# Mutating a nanobody against universal stress protein UspA

The target, UspA from Halobacteriales: MCLLGEYCCMTTYLVGTDGLETSAALSEYLGETVREGDVVHVVCALGPTPEQAEIDRGEEAIAVFADGLGDRISVEHHRPIRSTPPARELLITAREVDADRIVVGLRQHSRTERVISGSTAQDVLKNADRPVVAVPLDAA

The starting nanobody: QVQLQESGGGLVQAGGSLRLSCVASGRPVEELFMVWFRQAPGKERKFVAAIGGERTYYAESVKGRFTISRDNAKNTVHLQMNSLKPEDTAVYYCHSYDSDYDESYWGKGTQVTVSS

Co-folded model of the target and the binder:
Amino acid sequence: MCLLGEYCCMTTYLVGTDGLETSAALSEYLGETVREGDVVHVVCALGPTPEQAEIDRGEEAIAVFADGLGDRISVEHHRPIRSTPPARELLITAREVDADRIVVGLRQHSRTERVISGSTAQDVLKNADRPVVAVPLDAA
Amino acid sequence: QVQLQESGGGLVQAGGSLRLSCVASGRPVEELFMVWFRQAPGKERKFVAAIGGERTYYAESVKGRFTISRDNAKNTVHLQMNSLKPEDTAVYYCHSYDSDYDESYWGKGTQVTVSS
Repeated sequence: MCLLGEYCCMTTYLVGTDGLETSAALSEYLGETVREGDVVHVVCALGPTPEQAEIDRGEEAIAVFADGLGDRISVEHHRPIRSTPPARELLITAREVDADRIVVGLRQHSRTERVISGSTAQDVLKNADRPVVAVPLDAA
Repeated sequence: QVQLQESGGGLVQAGGSLRLSCVASGRPVEELFMVWFRQAPGKERKFVAAIGGERTYYAESVKGRFTISRDNAKNTVHLQMNSLKPEDTAVYYCHSYDSDYDESYWGKGTQVTVSS
């Protein structure tokens, strides 16, 4: 039990998502890890000129966390529009919110001929100044 | 292109059960990330449950009461809704995401009304 009151037991997470599947997987991980009073910041980096379809998918992806984690966890949504790669955007936001941990998805390969890489997770791991949790995504 | 059609909605008393179905066409349902959303009047659309590969996911408000499943032979996703409450009243939408084409598709929705 924390002797210094409620705030010394609080953990702040920064979570990067790029879609509904990533959000569902990360929300499941967080649901098993976070405690009442923790704060989850969710980032979906859109870049400087997102199309409406990208904005809509981003909003849907971010919303999964509030629904998945429920009312006992504080969820803060971020959709930065910067000309920066997604990994750098996550690192910047983690500093801005003073996150204790960064959480990202690690994507392997699709079940078809298309290949989806986890280069964002690798870049975050390479450049982070705080602990990073990489959650494997279900590729099939 | 993927097309989705929901069925199974209706009026039910609190504590009752309903089973929703979403028939997909155009792609095998096992290759899709399938999601149920719901939208109550005047409110934003909310995530309910999802199935992709062999994994299932649930919103906190429905855990233990709702079960999502997939029937690959019929190309259908089901949402078994038990212990229904008035706050479950909403239009339920089936959603699919096709990672091979980075495209998403929506059904037209099915109404679920839970009376007290």

The site is mostly helical. The binder's Phe33, Phe37 and Tyr57 cover the target's Leu20, Glu21, Ala24, Ala25 and Glu28. Its Lys46, Phe47, Ala59 and Glu60 gather around the target's Asp67. Numbering runs sequentially along each chain, not by an antibody scheme.

All structures and outcomes here are computed, not measured.

## F33S, G52R and S99R

What happens when one design takes a mutation in each CDR loop? Predicted affinity is lower, and the starting sequence remains the working design. The variant cannot be placed reliably. Serine lacks the ring that Phe33 rests against the target's Leu20 and Glu21, a plausible cost, but any of the three mutations could be responsible.

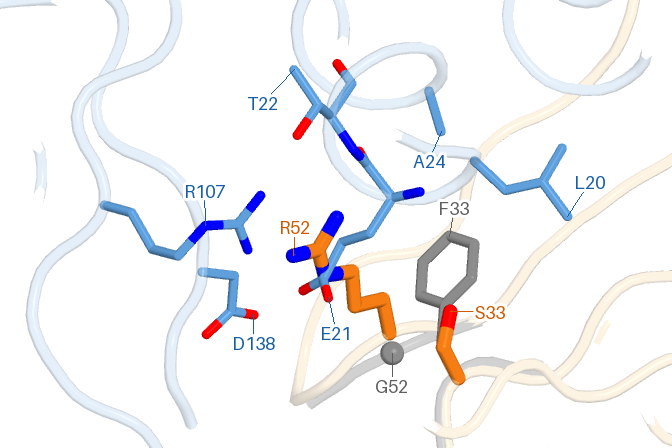
G52R and F33S are laid onto the earlier pose near Leu20, Glu21 and Asp138, with old side chains gray, new ones orange and target residues blue. Each close-up shows one of several predicted models, with close polar atoms joined by dashes; the discussion ignores those that don't recur across predictions.

## Y58R

Does arginine in place of tyrosine matter at this CDR2 position? It brings a large predicted gain, and Y58R enters the working design. Either residue only grazes the target's Gly68, so local contacts do not explain the result. Elsewhere, the binder's Phe37 now meets the target's Val64, and its Arg45 forms a salt bridge with the target's Glu60, suggesting that the framework settles more closely.

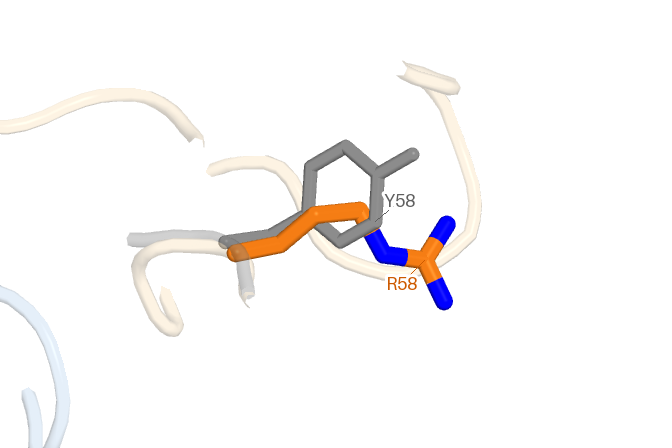
Y58R is shown with no target residue near enough to draw.

## S104D

What about an aspartate in CDR3? S104D is predicted to impair binding severely and is dropped. Ser104 has no lasting contact with the target, yet the variant has no dependable placement. Extra negative charge may be unwelcome near this acidic site, though no contact establishes that.

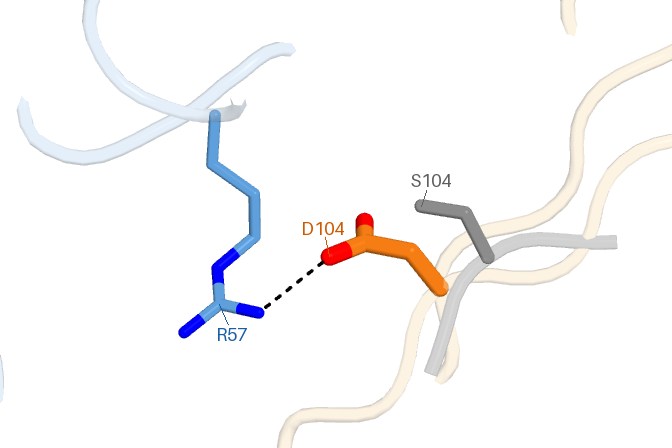
S104D is shown with the target's Arg57.

## E54N

Does removing a negative charge from CDR2 make a difference? Predicted affinity is about the same, so the working design stands. Glu54 brushes the target's Ala140, while Asn54 brushes Asp138. The binder's Arg55 picks up a salt bridge to the target's Glu28, without evident net benefit.

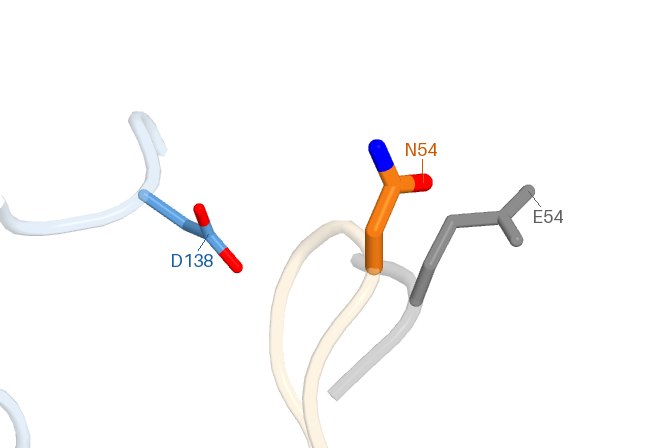
E54N is shown beside the target's Asp138.

## G53Y

What if the neighbouring glycine becomes tyrosine? The design is level by the score and is not adopted. Gly53 hardly reaches the target's Ala140, whereas Tyr53 lies against Ala139 and Ala140, and binder residues 53 to 55 make backbone hydrogen bonds to Asp138. The Arg55 bridge to Glu28 also appears, but the binder's Phe37 leaves Val64, which may offset these additions.

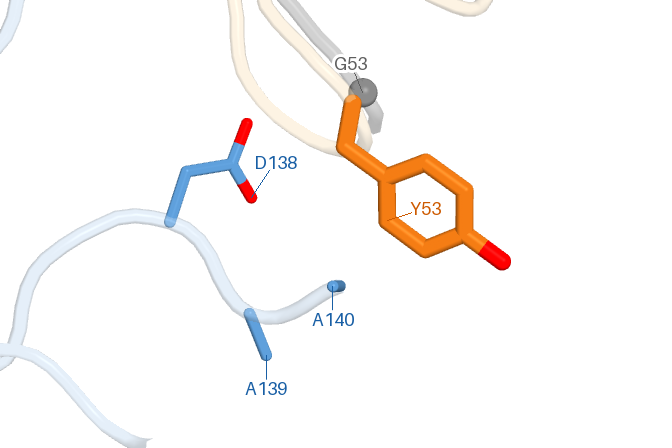
G53Y is shown with the target's Asp138, Ala139 and Ala140.

## A59L

How does leucine fare in place of CDR2's Ala59? The predicted loss is large, and alanine stays. Its methyl group sits against the target's Asp67, and with leucine no convincing complex emerges. There is probably too little room for a branched side chain where the binder's Phe47 and Glu60 also hold Asp67.

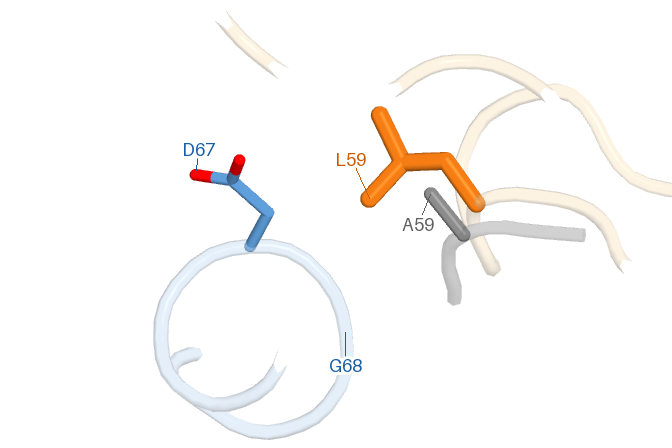
A59L is shown with the target's Asp67 and Gly68.

## G53Y, E54N and S99R

What do these three familiar mutations do together? They are predicted to improve binding, and all join the working design. Each position previously made only glancing contact. Now Tyr53 lies along the target's Ala139 and Ala140, Asn54 hydrogen-bonds to Asp138 and the backbone of Ala139, and the backbone of binder residues 53 to 55 bonds to Asp138. In CDR3, Arg99 forms a salt bridge with the target's Glu21, despite approaching the like-charged Arg107.

G53Y and E54N were each neutral alone, so the gain could come from Arg99, from cooperation among the mutations, or both.

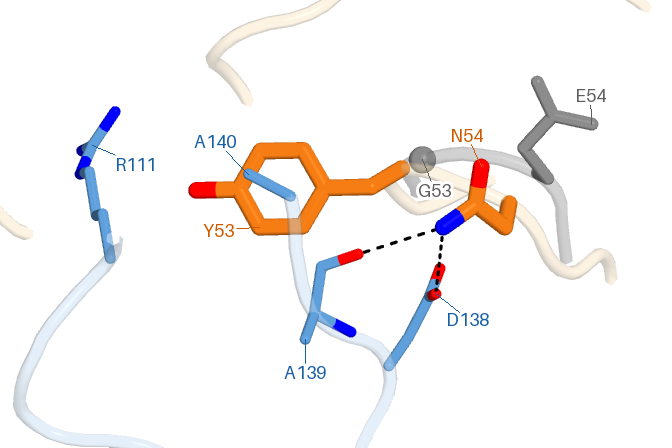
G53Y and E54N are shown with the target's Arg111, Asp138, Ala139 and Ala140.

## Y97K

How does another positive charge in CDR3 play out? Y97K is predicted to destabilize the complex and is set aside. Tyr97 lightly touches the target's Arg57, while lysine finds no steady partner, perhaps because the two positive charges repel. A new salt bridge from the binder's Arg99 to the target's Asp138 apparently does not compensate.

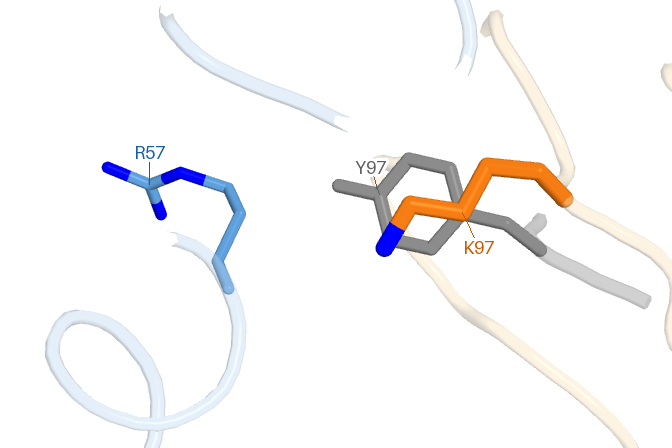
Y97K is shown with the target's Arg57.

## Y57L

Can leucine stand in for the binder's Tyr57? Predicted affinity is far lower, so tyrosine is kept. This CDR2 ring has covered the target's Ala24 and Ala25 from the start, and without it the binding mode is uncertain. Small alanines leave a shallow helix surface that likely suits a broad ring better than a shorter, branched chain.

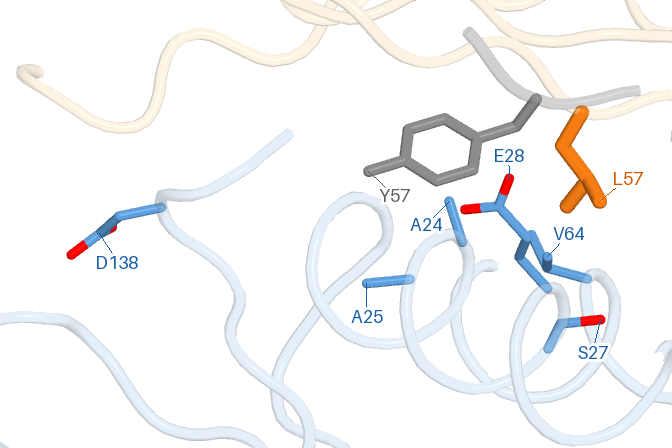
Y57L is shown with target residues including Ala24, Ala25 and Glu28.

## F33G

What follows from removing the side chain of CDR1's Phe33? The design is far inferior by the score and is discarded. Phenylalanine leans on the target's Leu20 and Glu21, and the glycine variant finds no reliable seat. Lost hydrophobic burial is the likely cause, possibly with a looser loop, and it fits the earlier loss involving F33S.

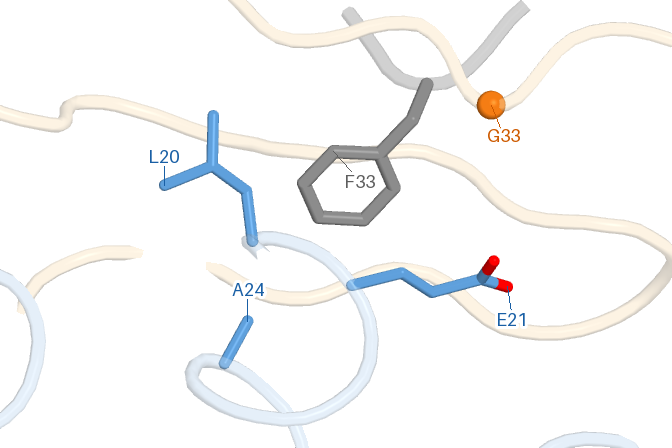
F33G is shown with the target's Leu20, Glu21 and Ala24.

## Y53V

How does valine compare with tyrosine at position 53? It gives a predicted loss, and Tyr53 stays. Valine keeps the backbone hydrogen bond to the target's Asp138 but gives up the packing against Ala139 and Ala140. The binder's Asn54 also loses its side-chain bonds to Asp138 and Ala139, suggesting that the ring helps position the target's tail for its neighbour.

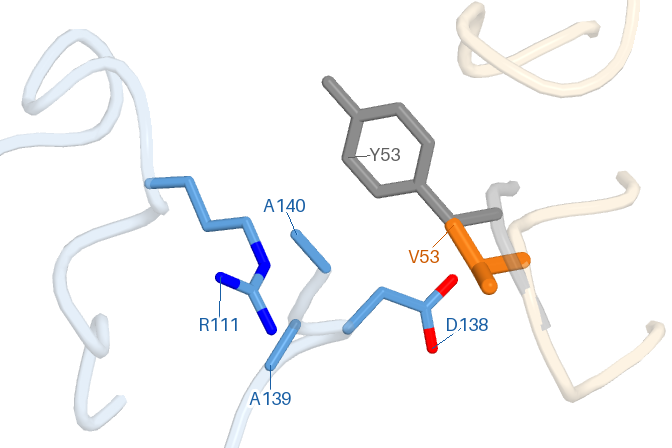
Y53V is shown with the target's Arg111, Asp138, Ala139 and Ala140.

## R55K

Does it matter which positive residue occupies position 55 in CDR2? Lysine is predicted to stabilize the complex, and R55K is carried forward. Both residues rest against the target's Asp138 and hydrogen-bond to it through the backbone, so the contacts leave this gain unexplained.

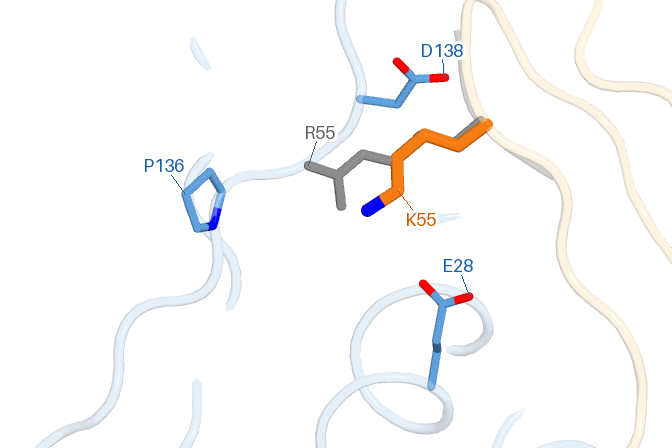
R55K is shown with the target's Glu28, Pro136 and Asp138.

## Y53W

What does a larger ring do at position 53? Predicted affinity is essentially unchanged, and the working design keeps tyrosine. Tryptophan preserves the backbone bond and the contacts with the target's Ala139 and Ala140, and also presses against Asp138. Tyrosine seems to supply enough surface already.

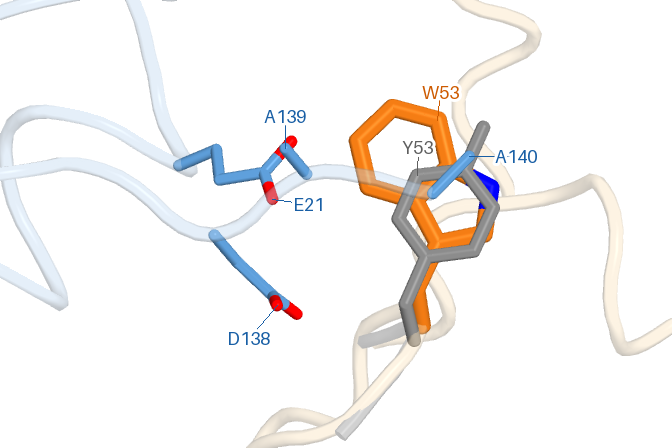
Y53W is shown with the target's Glu21, Asp138, Ala139 and Ala140.

## G52R, A59I and Y101H

What comes of two larger residues in CDR2 and a histidine in CDR3? Together they are predicted to impair binding greatly, and none is kept. Beforehand, Gly52 skims the target's Asp138, Ala59 skims Asp67 and Gly68, and Tyr101 has no regular partner. Afterwards the complex cannot be modelled with confidence. Crowding at position 59 would echo A59L, but G52R also appeared in an earlier losing design, and the effects cannot be separated.

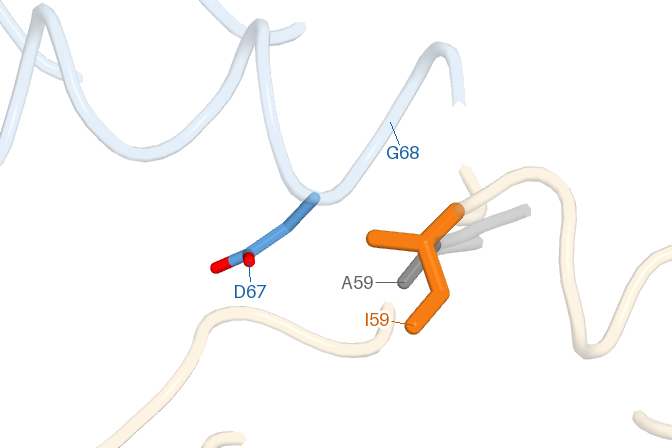
A59I is shown with the target's Asp67 and Gly68.

## Y53G, R58Y and R99S

What if three positions return to their starting residues? Predicted affinity is much lower, and the working design is unchanged. Gly53 loses hold of the target's tail, Ser99 cannot bridge to Glu21, and Asn54 loses its bonds to Asp138 and Ala139. Position 58 still just touches the target's Gly68, while the binder's Tyr97 gains packing against the target's Arg57. No single reversal can be blamed, though Asn54 again seems to depend on an aromatic neighbour.

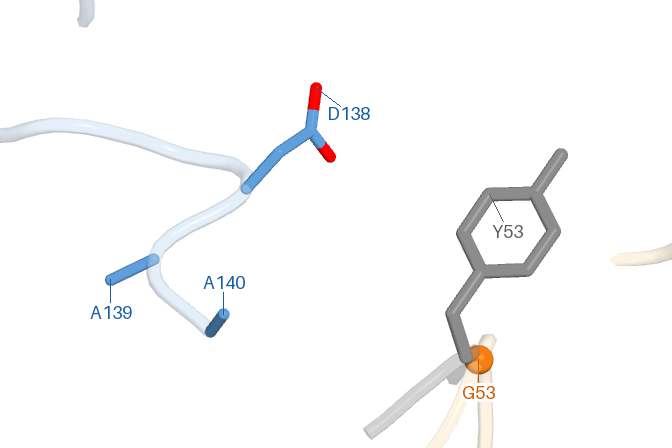
Y53G is shown with the target's Asp138, Ala139 and Ala140.

## The resulting design and what UspA favors

The best design carries G53Y, E54N, R55K, Y58R and S99R. It is far superior to the start by the score, and its interface is predicted with confidence.

Its sequence: QVQLQESGGGLVQAGGSLRLSCVASGRPVEELFMVWFRQAPGKERKFVAAIGYNKTYRAESVKGRFTISRDNAKNTVHLQMNSLKPEDTAVYYCHSYDRDYDESYWGKGTQVTVSS

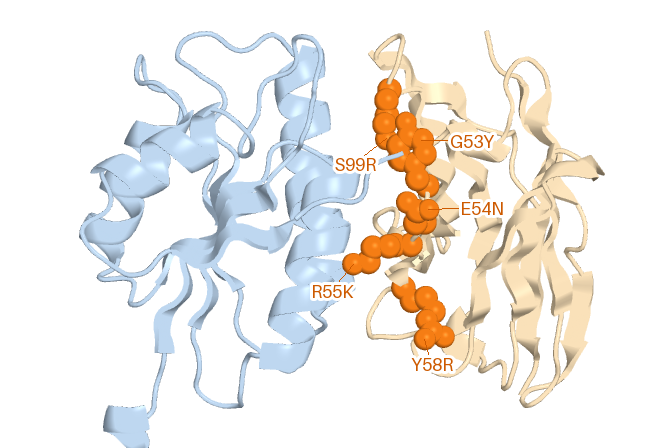
The final complex shows the target in pale blue and the binder in pale orange, with side chains that differ from the start as orange spheres.

The predictions favor aromatic binder residues over the target's helices: Phe33 on Leu20 and Glu21, and Tyr57 on Ala24 and Ala25. The framework, untested by mutation, adds Phe37 and Phe47 on Val64, backbone bonds to Asp67, and Arg45 opposite the target's Glu60.

Along the target's tail, Asp138 to Ala140, they favor tyrosine or tryptophan at binder position 53, paired with a hydrogen-bonding asparagine at 54. Lysine at 55 and especially arginine at 58 are preferred for reasons their own contacts do not reveal, and Arg99 facing the target's Glu21 belongs to a favored combination.

The predictions argue against bulk at position 59, aspartate at 104, and removing the rings at 33, 53 or 57. Although the site is acidic, positive charge is not favored everywhere: lysine at 97, near the target's Arg57, is predicted to weaken binding.